Client: My target is a Nocardia protein from peptidase inhibitor family I36: MMSVRRILAALTVAAAAATTGTVLYAAPAAAQPCPEGKLCLWVDPDAGGRALTLGAGQNIAGLEQPYFQNVNSLFNNTDENVCFYTDPDFTGDSVGVAGHQFIGDTETELPIGSNISSVRWETC

The starting antibody Fv is: VH: EVQLVESGGGLVQPGGSLRLSCAASGFTLSSYRMSWVRQAPGKGLEWVATIERSGRRTYYLDSVKGRFTISRDSSKNTLYLQMNSLRAEDTAVYYCAPDPRKENVYWGQGTLVTVSS VL: DIQMTQSPSSLSASVGDRVTITCKASQNIYEGLAWYQQKPGKAPKTLIYLIDQLDTGVPSRFSGSGSGTDFTLTISSLQPEDFATYFCLQFKNYPLTFGQGTKVEIK

A model of the two together, with the target as the first chain:
């Protein structure tokens, strides 16, 4: 109920797939999606759990809990490339996520998994 | 009800091997980063190894790296610690527990490993 | 490696006392701190995760505070069941490291 609003962001990302025949869950809501121009990070896969919303260009040298090394899904709903790092201060291993990409499970889809500690807006 | 039950401990000679198991019920192990933590008799707690949700990344205490292997069988909802080339300093009670990044962090009751020289 | 230093190593207290235990990290660990309680012959029990979040079923007399490198566990009014050893853990970086423990004994 109250947290369903963040789950509906994932349903909005999957809304194109949901229009092909999935009806067993709550219908997507217009207030659900990660807003255009934002990067959204979730503590659970498939846009689940608590969400952190960042603007394009907003670098984070140290993610705070509950997101520190606990980002399990994300949506880059911007036109810009963003880089995720395994250590604070933009160090350690890294991975880039292009604009408009949804990562439903970082543990399976990213080489660094959910071990994200910092975020910088750049190509890497 | 959530439970973690460790097993596989026992007495082994230096250089020997043991495989510890941690069976979970009431929750899905693969939804958590899972760790092995040990406690030598009369001593404090020492982290040994962690496996991440996907199983693709594992981490080890330096003194056990190359000798111990953490693994998981999701179909059995069971965590393992394969311990090879055991040494006297590996003598401890071994616990499994999920990573404390989330609430509801449960520990098993532990299994004793004794490596006698 | 991040070193965790607990103070004191032991203390004696009476039922009803306010007890304070500290952990100091050798570098900034951000939010990556947890507290555990262990009674003799028993497995550890999680008290607090993320510096100050009580785990399920933990009495409200327990509280955590701190930031950066300095962290505190407080028991506001010690009860008979609180005589135990307490450990902090940093989980910011691998290897994960515990403090050496603080034994709380009956005075």
């Amino acid at each position: 109920m109250m947290s369903v609003r963040r789950i509906l962001a994932a349903l909005t990302v999957a809304a194109a797939a949901a229009t092909t025949g999935t009806v067993l869950y709550a219908a997507p809501a217009a207030a659900q999606p990660c807003p255009e121009g934002k990067l959204c990070l979730w503590v659970d896969p498939d846009a689940g759990g608590r969400a952190l919303t960042l603007g394009a260009g907003q670098n984070i040298a140290g993610l705070e809990q509950p997101y520190f090394q606990n980002v399990n899904s994300l949506f880059n709903n911007t036109d810009e490339n963003v880089c995720f790092y395994t250590d604070p201060d933009f160090t350690g291993d890294s991975v880039g996520v292009a604009g408009h990409q949804f990562i439903g499970d970082t543990e399976t889809e990213l080489p660094i998994g959910s071990n994200i500690s910092s975020v910088r807006w750049e190509t890497c | 009800e959530v439970q973690l039950v460790e097993s596989g401990g026992g007495l082994v000679q230096p250089g020997g091997s043991l495989r510890l198991s941690c069976a979970a019920s009431g929750f899905t192990l693969s939804s958590y980063r899972m760790s092995w933590v040990r406690q030598a008799p009369g001593k404090g707690l020492e982290w040994v190894a962690t496996i991440e949700r996907s199983g693709r990344r594992t981490y080890y205490l330096d003194s056990v790296k190359g000798r111990f292997t953490i693994s998981r069988d999701s179909s059995k909802n069971t965590l393992y610690l394969q311990m090879n080339s055991l040494r006297a300093e590996d003598t401890a009670v071994y616990y499994c527990a999920p990573d404390p990044r989330k609430e509801n962090v449960y520990w098993g009751q532990g299994t004793l490993v004794t490596v006698s020289s | 490696d991040i070193q965790m230093t607990q103070s004191p190593s032991s203390l004696s207290a009476s039922v009803g006392d306010r007890v304070t235990i500290t952990c100091k990290a050798s570098q900034n660990i951000y939010e990556g701190l947890a507290w555990y309680q262990q009674k003799p012959g028993k497995a550890p029990k999680t008290l607090i995760y993320l510096i100050d979040q009580l785990d399920t079923g933990v009495p409200s007399r327990f509280s955590g505070s701190g930031s950066g490198t300095d962290f505190t566990l407080t028991i506001s009014s010690l009860q008979p069941e609180d005589f135990a050893t307490y450990f902090c853990l940093q989980f910011k970086n691998y290897p994960l490291t515990f403090g050496q423990g603080t034994k709380v004994e009956i005075k």

How does it sit?

Consultant: All structures and outcomes here are computed, and none is confirmed by experiment. Numbering is sequential along each chain; residues marked VH or VL are the binder's, and the rest are the target's. CDR-H2 gathers around Glu107, with VH Arg53 forming a salt bridge to Asp105. VH Arg33 hydrogen-bonds to Ser114 and Asn115, CDR-H3 reaches Asp44 and Gln69, and VL rests against Glu64, Gln65, Phe68 and Pro88.

Client: What does VH Ser54Asp + VL Leu50Phe + VL Phe91Leu do?

Consultant: VH Ser54 hydrogen-bonds to Glu107, VL Leu50 lies against Gln65, and VL Phe91 grazes Phe68 and Gln69. Predicted affinity is lower, and no reliable pose emerges. Aspartate may repel Glu107, though the changes cannot be separated.

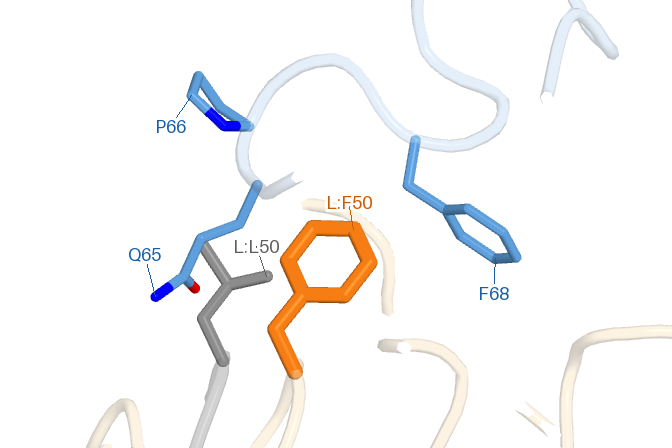
VL Leu50Phe is shown by Gln65, Pro66 and Phe68, with the old side chain gray, the new one orange and target residues blue. Dashes in these pictures mark polar contacts in a single prediction; the discussion ignores those that don't recur across predictions.

Client: And VH Arg56Ile + VH Lys102Arg + VL Lys92Phe?

Consultant: VH Arg56 hydrogen-bonds to the backbone of Glu107, Thr108 and Leu110, and VH Lys102 pairs with Asp44. VL Lys92 touches Phe68 and Pro88 and makes a backbone hydrogen bond to Gln69. Predicted binding is stronger, making this the working design. VH Ile56 rests on Thr108, VH Arg102 keeps the salt bridge, and VH Arg53 gains one to Glu107. VL Phe92 loses the Gln69 bond but plausibly suits the nonpolar rings of Phe68 and Pro88. No single change can take the credit.

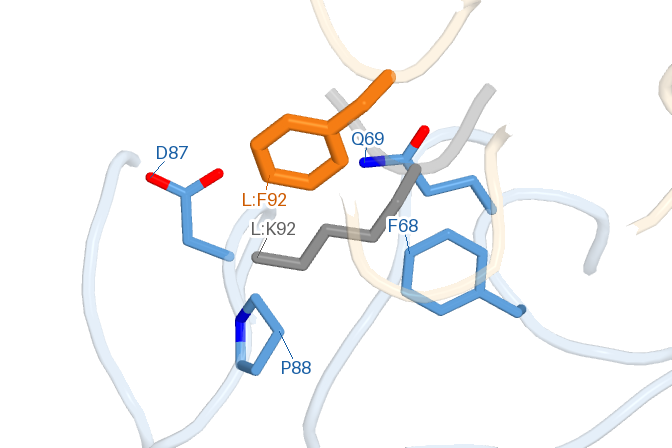
VL Lys92Phe is shown with Phe68, Gln69, Asp87 and Pro88.

Client: What about VL Leu96Asn?

Consultant: This CDR-L3 leucine has no lasting target contact. Predicted affinity is essentially unchanged, so the working design stands. Asparagine finds no partner either, which probably explains it.

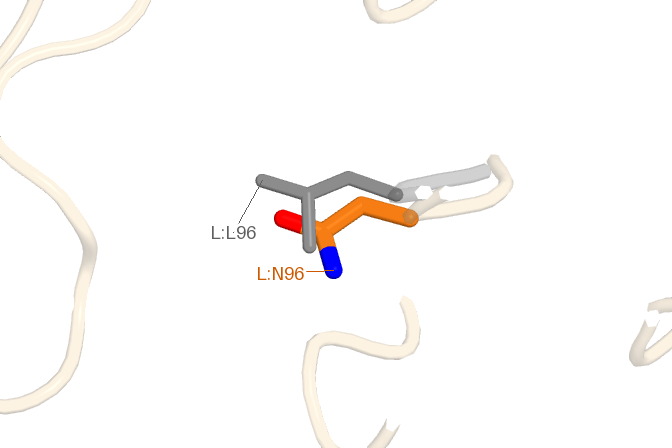
VL Leu96Asn is shown with no target residue near enough to draw.

Client: How does VH Arg33His + VH Ser54Lys + VH Arg57Leu fare?

Consultant: VH Arg33 hydrogen-bonds to Ser114 and Asn115, while VH Ser54 and VH Arg57 hold Glu107. The variant is far less likely to bind, by the model, and is dropped. Its placement is uncertain; disturbing several polar anchors at once is a likely cause.

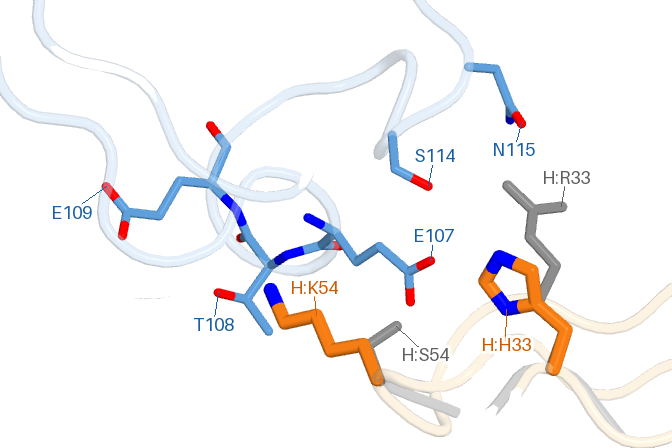
VH Ser54Lys + VH Arg33His is overlaid on the earlier pose near Glu107, Ser114 and Asn115.

Client: And VH Arg53Asn + VH Arg57Trp + VL Gln53Arg?

Consultant: VH Arg53 bridges Asp105 and Glu107 and hydrogen-bonds to Asn72. VH Arg57 bonds to the Glu107 backbone, and VL Gln53 to Gln65. The modelled interface deteriorates sharply, leaving no trustworthy pose. Taking two positive charges from an acidic patch may be responsible.

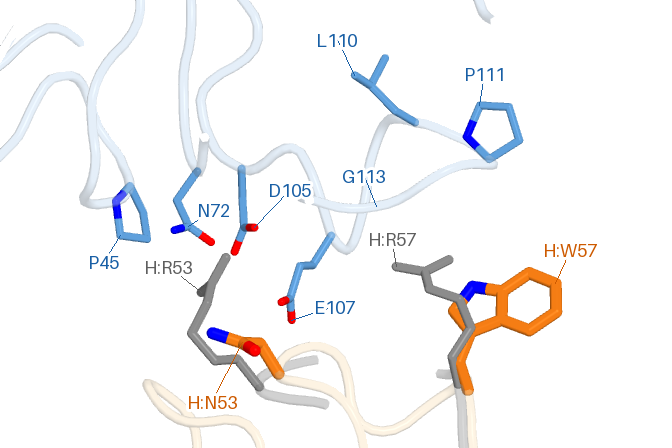
VH Arg53Asn + VH Arg57Trp is overlaid on the earlier pose near Asn72, Asp105, Glu107 and Pro111.

Client: What happens with VH Arg53Ser + VL Leu50Thr + VL Phe92Tyr?

Consultant: VH Arg53 holds those acids, VL Leu50 meets Gln65, and VL Phe92 covers Phe68 and Pro88. Predicted binding is much weaker, with no dependable pose. Short, neutral serine cannot form arginine's salt bridges, which may explain the loss.

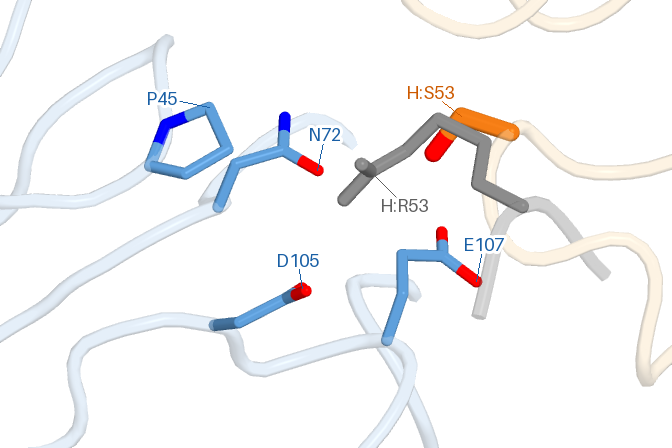
VH Arg53Ser is shown with Pro45, Asn72, Asp105 and Glu107.

Client: And VL Phe92Tyr alone?

Consultant: The phenylalanine sits against Phe68 and Pro88. Predicted affinity holds about level, so the change is not kept. Tyrosine preserves that packing and adds a backbone hydrogen bond to Gln69, while VH Tyr59 gains a bond to Asn115 and VL Glu31 loses one to Gln65. The previous round's loss therefore probably comes from its other changes.

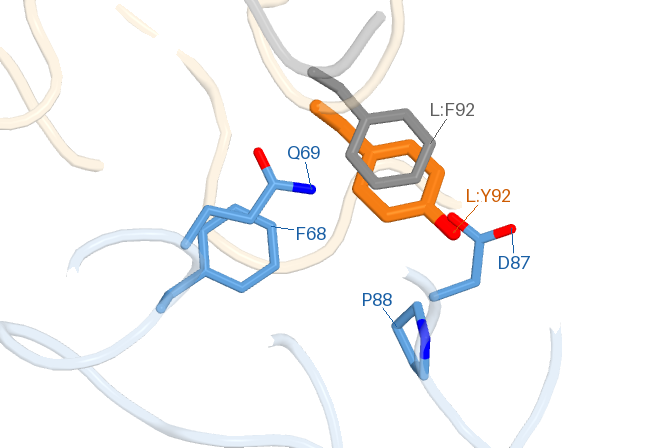
VL Phe92Tyr is shown with Phe68, Gln69, Asp87 and Pro88.

Client: What of VH Arg53His + VH Arg101Val + VH Arg102Glu?

Consultant: Besides VH Arg53 at Asp105 and Glu107, this involves VH Arg101, hydrogen-bonded to Gln69, and VH Arg102, paired with Asp44. Predicted affinity is far lower, and the model cannot settle on a pose. Three positive charges go, and glutamate would face Asp44, so poor charge matching is a reasonable inference.

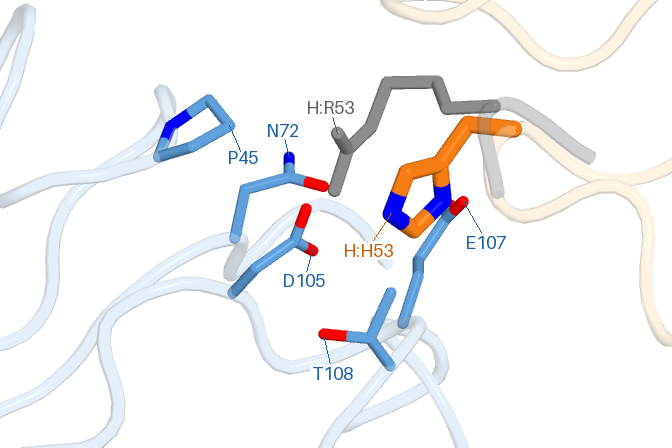
VH Arg53His is overlaid on the earlier pose near Asn72, Asp105 and Glu107.

Client: How about VH Ile56Leu + VL Glu31Met + VL Asp52Asn?

Consultant: VH Ile56 rests on Thr108. VL Glu31 touches Glu64, Gln65 and Phe68, and both it and VL Asp52 hydrogen-bond to Gln65. The modelled interface deteriorates, so the working design stays. VH Leu56 only brushes the target, and VL Met31 loses the Glu64 contact and Gln65 bond, although VL Asn52 keeps its bond. A looser fit seems likely.

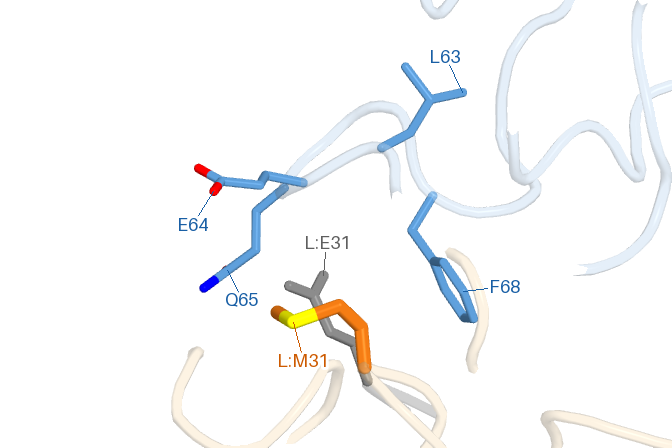
VL Glu31Met is shown with Leu63, Glu64, Gln65 and Phe68.

Client: And VH Arg53Tyr + VL Gly32Pro + VL Leu50Phe?

Consultant: VH Arg53 pairs with Asp105 and Glu107, VL Gly32 skims Phe68, and VL Leu50 contacts Gln65. By the model, this variant is much less likely to bind, and no convincing pose appears. The salt bridges are again unavailable, and proline may also distort CDR-L1.

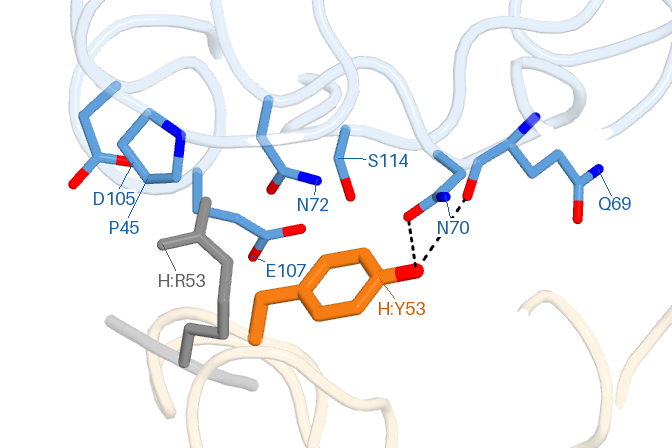
VH Arg53Tyr is shown with Asn72, Asp105, Glu107 and Ser114.

Client: What does VL Glu31Tyr + VL Leu50Tyr + VL Phe92Tyr give?

Consultant: VL Glu31 lies along Glu64, Gln65 and Phe68, VL Leu50 against Gln65, and VL Phe92 over Phe68 and Pro88. Predicted affinity is far higher, and this becomes the working design. VL Tyr31 keeps the packing without a negative charge beside Glu64. VL Tyr50 spreads onto Pro66 and Phe68 and hydrogen-bonds to their backbone, something phenylalanine's side chain cannot do. VL Tyr92 bonds to Gln69 and Asp87. Since that change was neutral alone, the gain probably needs one or both of the other tyrosines.

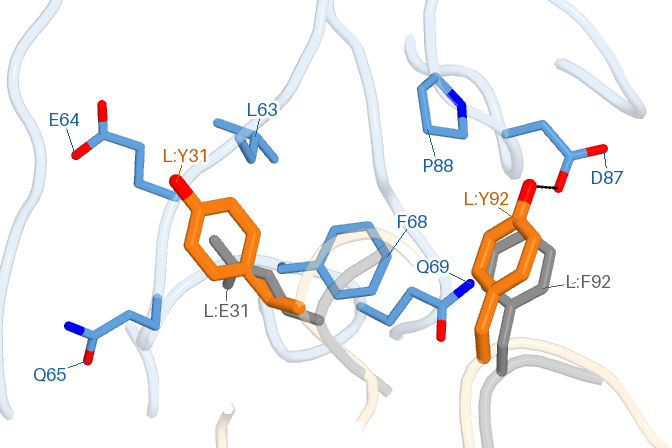
VL Phe92Tyr + VL Glu31Tyr is shown with Glu64, Gln65, Phe68, Asp87 and Pro88.

Client: And VH Ser54Gly + VH Arg101Asp + VL Asn93Thr?

Consultant: VH Ser54 holds Glu107, VH Arg101 engages Gln69 and Asn70, and VL Asn93 grazes Asp87. Predicted binding is far weaker, so none is kept. VH Gly54 retains the backbone bond but not the packing, VH Asp101 hardly reaches Asn70, and VL Thr93 has no stable contact. VH Arg53 also loses Asp105. A disturbed CDR-H2 and added negative charge near an acidic surface could both contribute.

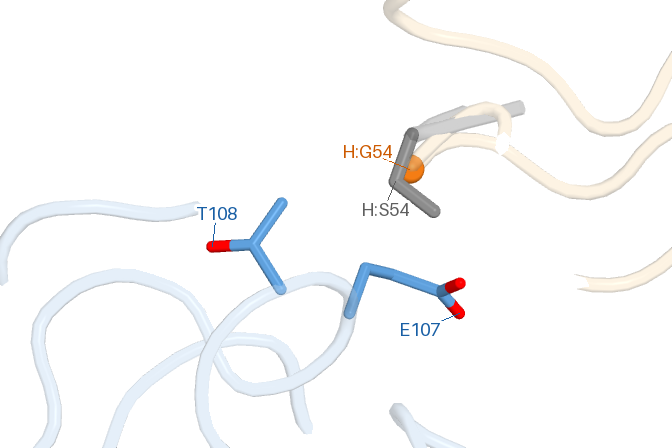
VH Ser54Gly is shown with Glu107 and Thr108.

Client: What about VL Asn93Lys?

Consultant: The asparagine makes only glancing contact with Asp87. The modelled interface improves, and the working design takes the change. Lysine forms a salt bridge with Asp87, apparently outweighing the hydrogen bond VL Tyr92 loses there.

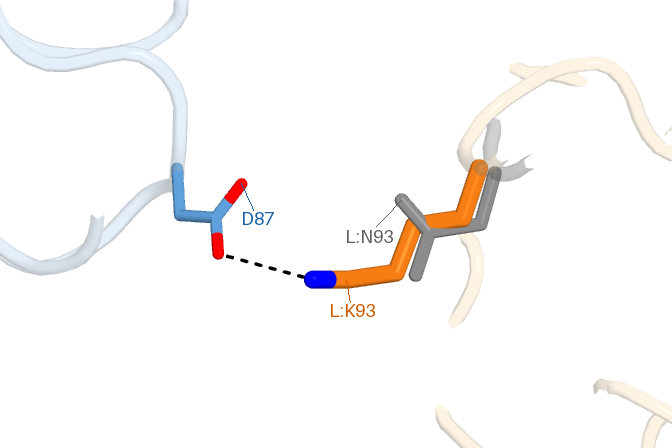
VL Asn93Lys is shown with Asp87.

Client: And VH Arg101Ser + VH Glu103Thr + VL Phe91Ser?

Consultant: VH Arg101 contacts Gln69 and Asn70, VH Glu103 has no regular partner, and VL Phe91 brushes Gln69. Predicted binding is about the same, so the working design remains. VH Ser101 lets go of the target and bonds to Asn115 disappear, while VL Tyr92 regains Asp87. The contacts do not explain the even result, but VH Arg101 seems replaceable in this combination.

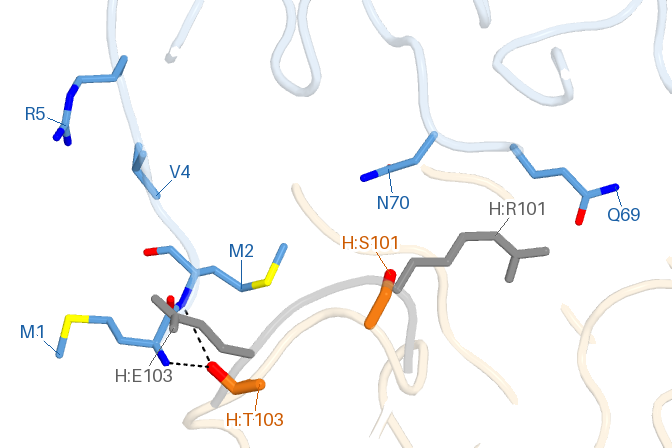
VH Arg101Ser + VH Glu103Thr is shown with Gln69, Asn70 and N-terminal target residues including Arg5.

Client: Which design is best overall?

Consultant: The one carrying VH Arg56Ile + VH Lys102Arg + VL Glu31Tyr + VL Leu50Tyr + VL Lys92Tyr + VL Asn93Lys. Its predicted affinity is far higher than the start's, and its pose is modelled with confidence.

Its sequence is: VH: EVQLVESGGGLVQPGGSLRLSCAASGFTLSSYRMSWVRQAPGKGLEWVATIERSGIRTYYLDSVKGRFTISRDSSKNTLYLQMNSLRAEDTAVYYCAPDPRRENVYWGQGTLVTVSS VL: DIQMTQSPSSLSASVGDRVTITCKASQNIYYGLAWYQQKPGKAPKTLIYYIDQLDTGVPSRFSGSGSGTDFTLTISSLQPEDFATYFCLQFYKYPLTFGQGTKVEIK

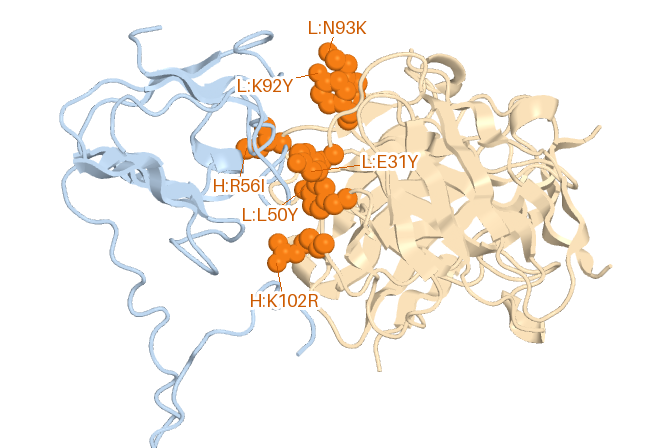
The whole final complex shows the target in pale blue and the binder in pale orange, with side chains that differ from the start as orange spheres.

Client: So what does this target want?

Consultant: The predictions favor positive side chains facing its acids: VH Arg53 at Asp105 and Glu107, VH Arg102 at Asp44, and VL Lys93 at Asp87. They also favor tyrosines at VL 31, 50 and 92 around Phe68, combining ring packing with hydrogen bonds. VH Ser54 and VH Arg57 at Glu107, VH Ile56 at Thr108, and VH Arg33 at Ser114 and Asn115 are worth keeping. Avoid adding negative charge near the acids or replacing VH Arg53 or VH Ser54: every such variant has weaker predicted binding, although each also carries other changes.